# Editing a nanobody against a DUF2750 protein

The target is a DUF2750 domain-containing protein from Gammaproteobacteria.

Target sequence: MSKLTSDIQANLELFVAETQQSKLVWGMRNEEGWLSCDSTEFENSEVMPFWSSKEDAQTHNVEEWSDFEVLEIPLDIFVEDWLLTLAEDGVLVGTNWNSQLEGKELEPSDLAKMYLD

Starting nanobody, numbered sequentially along the chain: QVQLVESGGGSVQAGGSLRLSCAASGVTFSINRMGWFRQAPGKQREFVAAINLITGRIYYADSVKGRFTITRDNAKNTMYLQMDSLKPEDTAVYYCNAEEFEGGGDTVDYWGQGTQVTVSS

Modelled complex:
Amino acid sequence: MSKLTSDIQANLELFVAETQQSKLVWGMRNEEGWLSCDSTEFENSEVMPFWSSKEDAQTHNVEEWSDFEVLEIPLDIFVEDWLLTLAEDGVLVGTNWNSQLEGKELEPSDLAKMYLD
Amino acid sequence: QVQLVESGGGSVQAGGSLRLSCAASGVTFSINRMGWFRQAPGKQREFVAAINLITGRIYYADSVKGRFTITRDNAKNTMYLQMDSLKPEDTAVYYCNAEEFEGGGDTVDYWGQGTQVTVSS
């Protein structure tokens, strides 16, 4: 079952560790596009949330998000391409938000740095 | 490999409308943008409109803002350009474009064959 907790820093660290092991990132997409939300921390900012396991993403595939499909994204494409384009468009990245939709909202460059040695 | 096929061009009087279509195949997670460029005879190719496929952000050239609308139908892998209030200066060959990231900030572009739009006064 889910390893996500109320410790949002630990959930971020789990995101990096699990994606490095699996080589996959999980997002949610419907006919309109990939899931995007208003930031709760920064005015006039969008956040796109992602998860390090399919199960944790699927926790959110309910209610207003029930029309989304949980889809895998190759890690190398996510880090090398997706994070770059999110940064260019000023979009933040959400990592491993728990069942209460609590979690980190990061600049894409800050997340990308966590994959560097 | 990404392949792009435009359709919907034609001739119209000033003030009229046209809708261009771009059918796309081979689009991958590395494709970050799709859009439209145009080129009039003897001029450089110029940007018209684009959609970022990841963020959904839409961009327009100042010369078409408010008159042109870009949309995408994910189910059909098709992008559209609705062109309203057309002017003679909109006369050009319109190209569908896709931009693919190659990592490290480098990009590659794919182009369709183009479709002619002619606006007469």

All structures and binding effects here were predicted from computer models, not measured.

## Step 1: F29→I

F29→I on the binder raised predicted binding over the starting design. In CDR1, the phenylalanine had rested against the target's W34, P74 and W82, with a backbone hydrogen bond to W82. Isoleucine kept only the contacts with the tryptophans in this model, so the contacts alone did not explain the gain. A compact, branched hydrophobic side chain may simply have fitted these rings more comfortably. The variant became the working design.

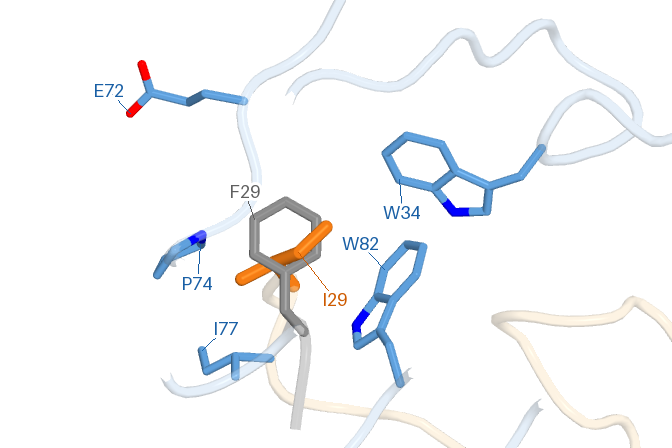
F29→I near target W34, P74 and W82, with the old side chain in gray, the new one in orange and target residues in blue. These views use one predicted model apiece and draw its polar contacts as dashes; the text counts only contacts that most of the models share.

## Step 2: G103→H

Following G103→H, the target was predicted to be bound about as well as by the working design. The CDR3 glycine had only grazed E80, on a target helix, whereas histidine formed a hydrogen bond to it. A new hydrogen bond can bring little when it merely replaces bonds to water, which may have been the case here. G103 stayed.

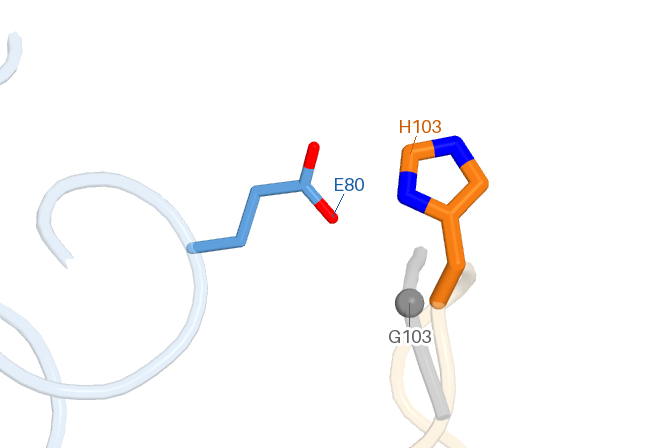
G103→H beside target E80.

## Step 3: I54→F

For I54→F, the computed verdict was a large loss. The CDR2 isoleucine had nestled against the target's helical residues W82 and T85. With phenylalanine, the complex could not be modelled reliably, so there were no new contacts to interpret. One plausible reading was that the rigid ring needed more room than the site offered. The edit was discarded.

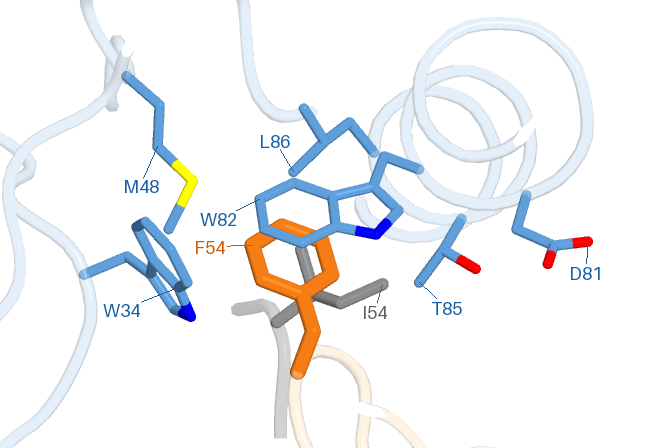
I54→F with target W34, W82, T85 and L86.

## Step 4: Y59→F and F101→D

The variant carrying Y59→F and F101→D was predicted to bind far less tightly than the working design. Without its hydroxyl, binder position 59 traded a hydrogen bond to target D89 for a glancing touch. In CDR3, F101 had lain against target E80 and D81, and aspartate now put a negative charge close to D81. The binder's R57 also lost its salt bridge to target E46. Both the missing hydrogen bond and charge repulsion could have hurt, but their shares could not be separated. Neither edit was kept.

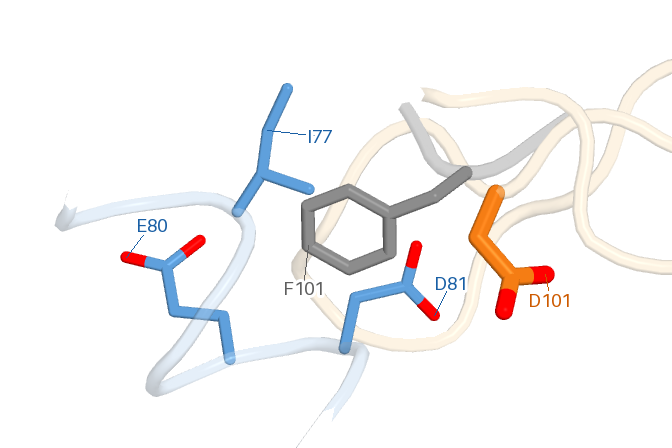
F101→D near target I77, E80 and D81.

## Step 5: I54→V

I54→V on the binder left predicted binding about level with the working design. Valine, one carbon smaller, still touched target W82 but no longer reached T85, while the binder's N52 picked up a hydrogen bond to target D89. Set beside the phenylalanine result, this suggested that the site tolerated a smaller aliphatic residue more readily than a bulky ring. The working design did not change.

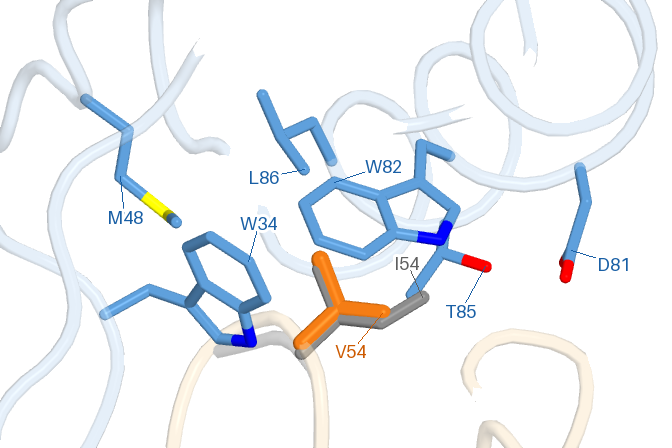
I54→V with target W82, T85 and L86.

## Step 6: I54→V and R57→K

With I54→V and R57→K together, the target was predicted to be bound better than by the working design. This time valine touched both target W82 and T85. Lysine, also in CDR2, preserved the arginine's salt bridge to target E46 and its contact with D89, but gave up a hydrogen bond to the D89 backbone. The bond from binder N52 to D89 appeared again.

Because valine alone had been neutral, the gain pointed to lysine, either by itself or in partnership with valine. Its slimmer tip may have supplied the positive charge with less crowding. Both edits were carried forward.

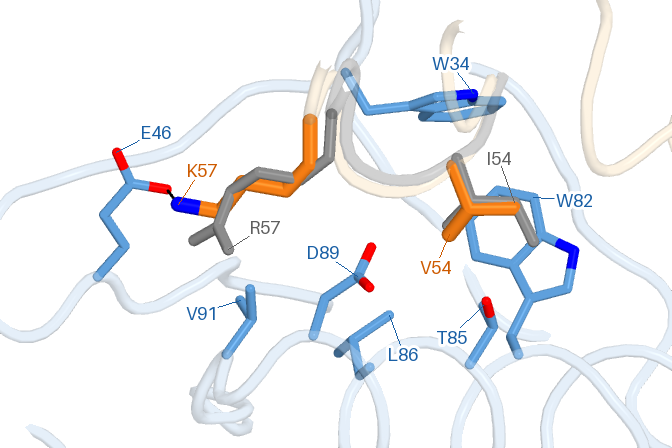
I54→V and R57→K with target E46, W82, T85 and D89.

## Step 7: N52→H

The computed verdict on N52→H was a gain. The CDR2 asparagine had hydrogen-bonded to target T85 and D89. Histidine kept a bond to D89 and laid its ring against both residues. Around it, binder N32 gained a hydrogen bond to T85 and V54 reached target L86. The ring, which offers both a flat surface and polar nitrogens, seemed to seat the binder more snugly along the helix. H52 joined the working design.

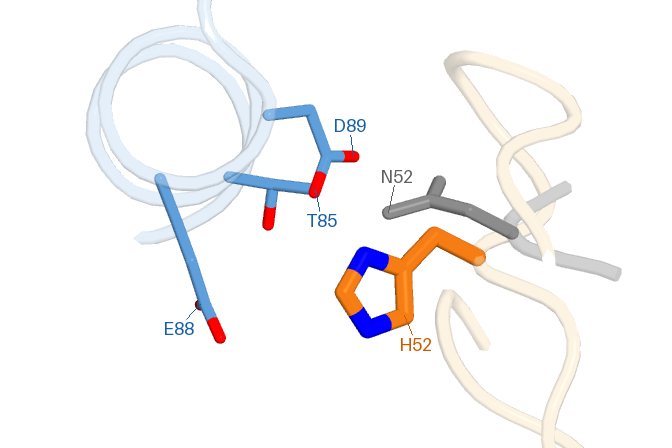
N52→H near target T85, E88 and D89.

## Step 8: K57→R

The K57→R variant was predicted to form a much weaker complex than the working design. The restored arginine made its salt bridge with target D89 instead of E46. Binder H52 switched its hydrogen bond from D89 to T85, N32 lost its bond to T85, and R33 lost its salt bridge to target E88. Arginine had reached E46 in earlier designs, but alongside H52 it appeared to compete for D89. Even an edit that conserved charge could thus depend on its neighbors. K57 was retained.

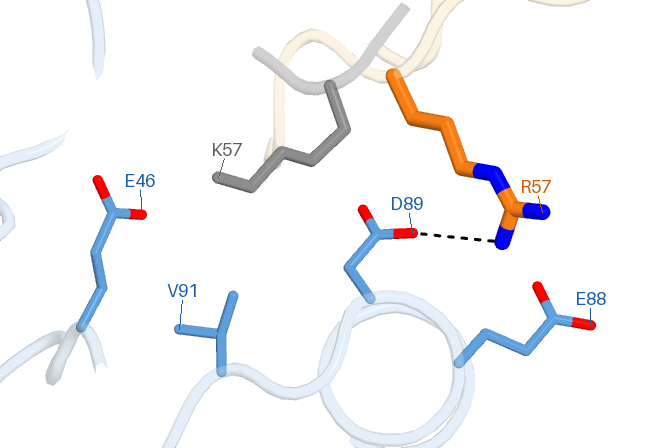
K57→R with target E46, E88 and D89.

## Step 9: N32→V and G104→P

N32→V and G104→P on the binder sent predicted binding far below that of the working design. In CDR1, valine still touched target D81 but could not replace the asparagine's hydrogen bond to T85. In CDR3, proline, which lacks a backbone NH, rested against target E80 without the glycine's backbone hydrogen bond. Binder H52 also let go of D89 and bonded to T85, and the R33 salt bridge to E88 disappeared. Either edit could have caused the damage, and both were dropped.

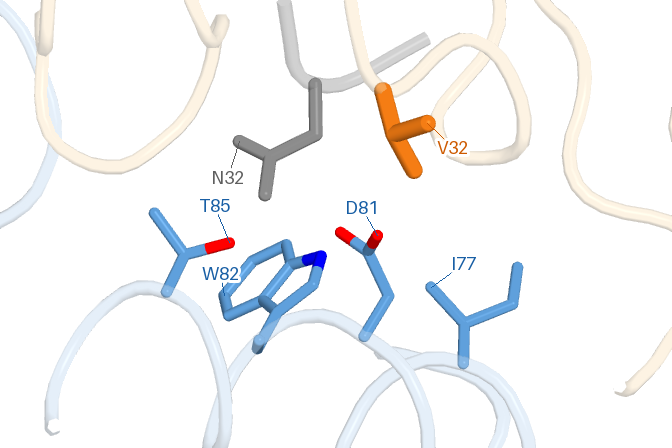
N32→V near target D81, W82 and T85.

## Step 10: T55→N and F101→Y

Following T55→N and F101→Y, the target was expected to be bound far worse than by the working design. Binder T55, in CDR2, had combined contacts to target L86 and D89 with a hydrogen bond to D89. Binder F101 had covered target I77, E80 and D81. The variant gave no trustworthy arrangement of the complex, leaving the cause unclear. Losing the threonine's methyl group or adding a hydroxyl near the acids were both possibilities. The pair was set aside.

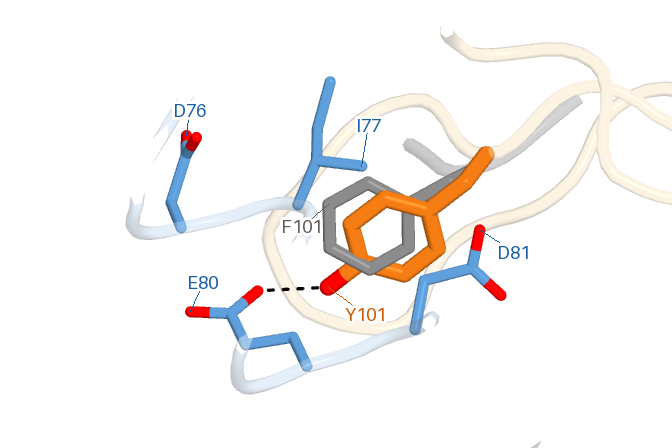
F101→Y with target I77, E80 and D81.

## Step 11: R33→H

R33→H drew a computed verdict of a large loss. The CDR1 arginine had formed a salt bridge with target E88, whereas the shorter, mostly uncharged histidine found no lasting partner. Binder K57 gained salt bridges to E88 and D89, and T55 touched T85, but H52 lost its hold on D89 and N32 its hydrogen bond to T85. This wider rearrangement may have mattered more than the missing arginine charge. R33 stayed.

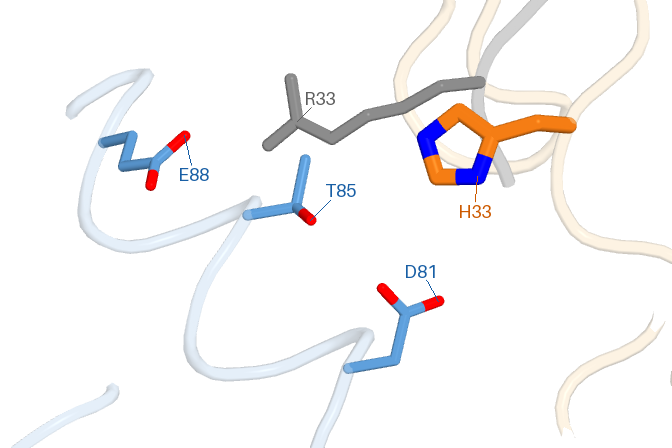
R33→H near target T85 and E88.

## Step 12: S30→E and Y59→Q

The variant with S30→E and Y59→Q was predicted to bind much less tightly than the working design. The CDR1 serine had only brushed target I77 and D81. Glutamate leaned against I77, but brought a negative charge toward an acidic surface. Glutamine at binder position 59 lost the tyrosine's hydrogen bond to D89 and made no consistent contact. The binder's links from N32 to T85, R33 to E88 and H52 to D89 all vanished. Neither edit could be blamed alone, and neither was kept.

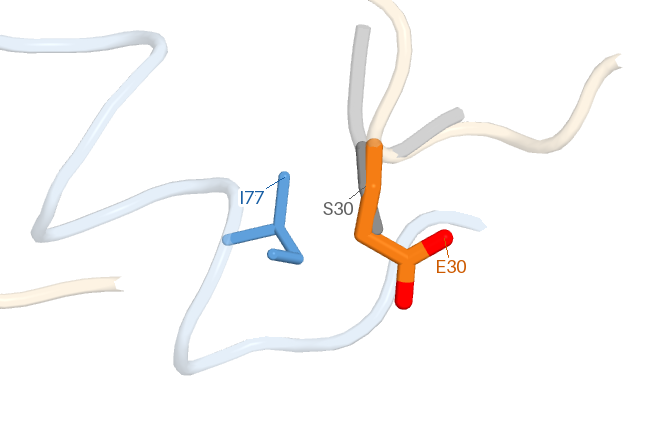
S30→E beside target I77.

## Step 13: I29→S

I29→S on the binder lowered predicted binding sharply relative to the working design. In that design, isoleucine lay against the target's W34, P74 and W82, a patch assembled from a loop, a strand and a helix. With serine, no dependable binding geometry emerged. Since both phenylalanine and isoleucine had been accommodated, the likely problem was that a small polar side chain could not cover this hydrophobic surface. I29 was retained.

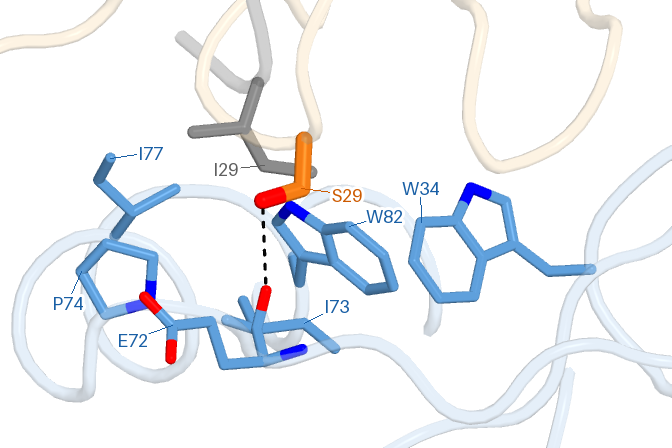
I29→S with target W34, P74 and W82.

## Step 14: N32→Q

After N32→Q, the target was predicted to be bound far worse than by the working design. Glutamine kept the contact with target D81 but lost the hydrogen bond to T85. Binder H52 lost its bond to D89 and V54 its contact with T85, although framework residue N74 gained a contact with target E31. The amide was the same, only one carbon farther out, which suggested that precise reach mattered here. The edit was rejected.

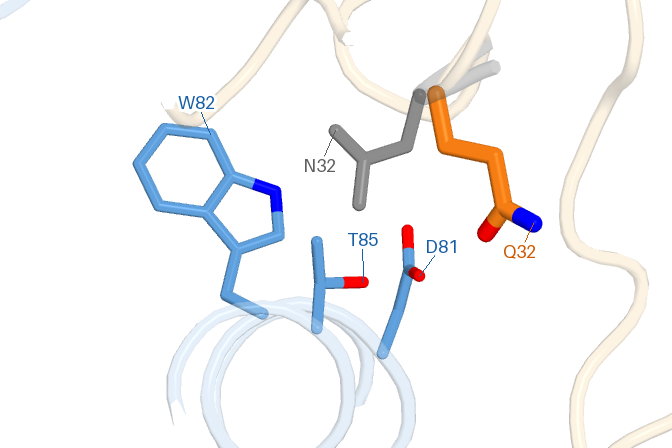
N32→Q near target D81, W82 and T85.

## Step 15: R33→Q

For R33→Q, the computed verdict was neutral. Like histidine, glutamine gave up the salt bridge to target E88 and made no persistent contact of its own. This time, however, the rest of the interface held. The salt bridge therefore looked dispensable, and the histidine penalty more likely came from disturbing neighboring contacts. With nothing gained, R33 remained.

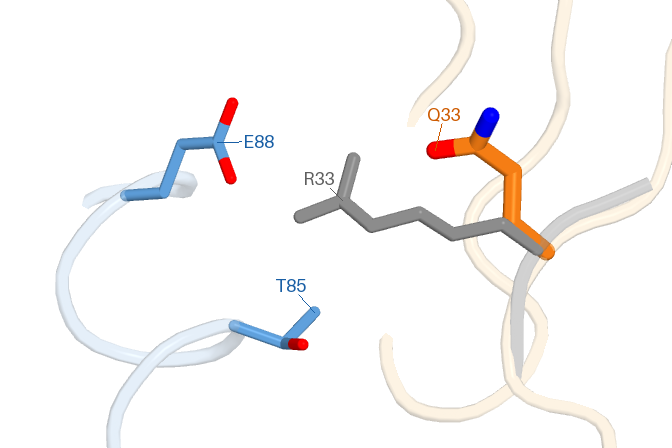
R33→Q near target T85 and E88.

## Step 16: I29→T and L53→V

The variant combining I29→T and L53→V was predicted to bind far more weakly than the working design. Binder I29 had contacted target W34, P74 and W82, while L53 in CDR2 had only skimmed W34. The edited binder could not be placed on the target with any certainty. Threonine is branched like isoleucine but smaller and polar, so the loss echoed the serine result, although L53→V may also have contributed. Both edits were discarded.

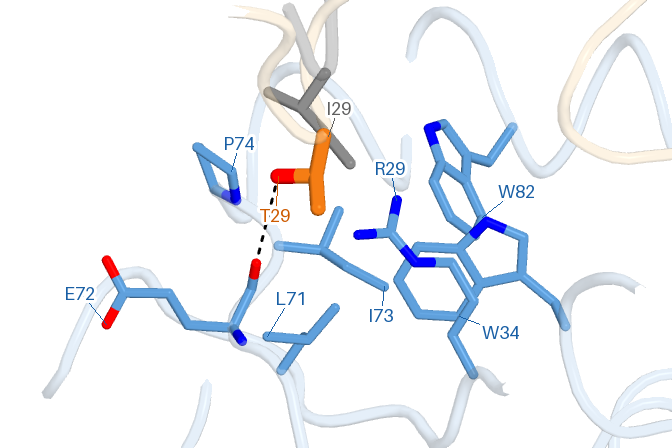
I29→T with target W34, P74 and W82.

## Step 17: G104→S

G104→S on the binder left predicted binding essentially unchanged from the working design. Serine preserved the glycine's backbone hydrogen bond to target E80. Because that contact ran through the main chain, a small side chain could apparently be added without benefit or harm. G104 stayed.

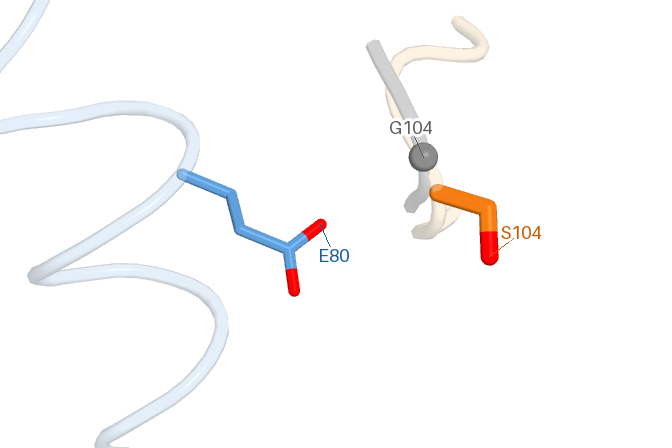
G104→S beside target E80.

## The final design

The best design was the one reached in step 7, carrying F29→I, N52→H, I54→V and R57→K. It was predicted to bind far better than the starting nanobody, and its interface was modelled with confidence.

Final sequence: QVQLVESGGGSVQAGGSLRLSCAASGVTISINRMGWFRQAPGKQREFVAAIHLVTGKIYYADSVKGRFTITRDNAKNTMYLQMDSLKPEDTAVYYCNAEEFEGGGDTVDYWGQGTQVTVSS

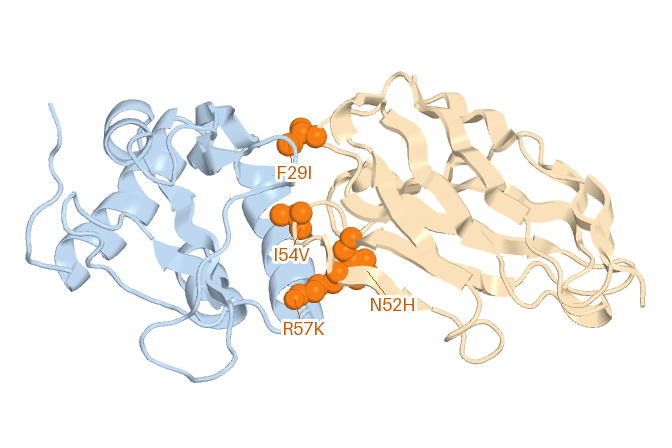
The final complex, with the target in pale blue, the binder in pale orange and the side chains that differ from the start as orange spheres.

## What the predictions favored

On the target's hydrophobic patch, the predictions favored aliphatic side chains of moderate size. Binder position 29 did best with isoleucine against W34, P74 and W82. Position 54 took valine or isoleucine against W82 and T85.

Along the target's acidic, polar surface, they favored exact geometry: binder H52 bonding to D89, N32 to T85, and K57 pairing with E46. Several large predicted losses shared the disappearance of those H52 and N32 hydrogen bonds. Binder T55 and Y59 also bonded to D89, and F101 covered I77, E80 and D81. These were edited only in pairs, so their individual importance remained uncertain. There was some freedom for glutamine at binder position 33, histidine at 103 and serine at 104, none with a predicted gain.

The predictions argued against a small polar residue at binder position 29, phenylalanine at 54, a longer amide at 32, histidine at 33, and arginine at 57 alongside H52. More tentatively, since the evidence came from paired edits, they disfavored proline at 104 and new negative charges facing this already acidic target.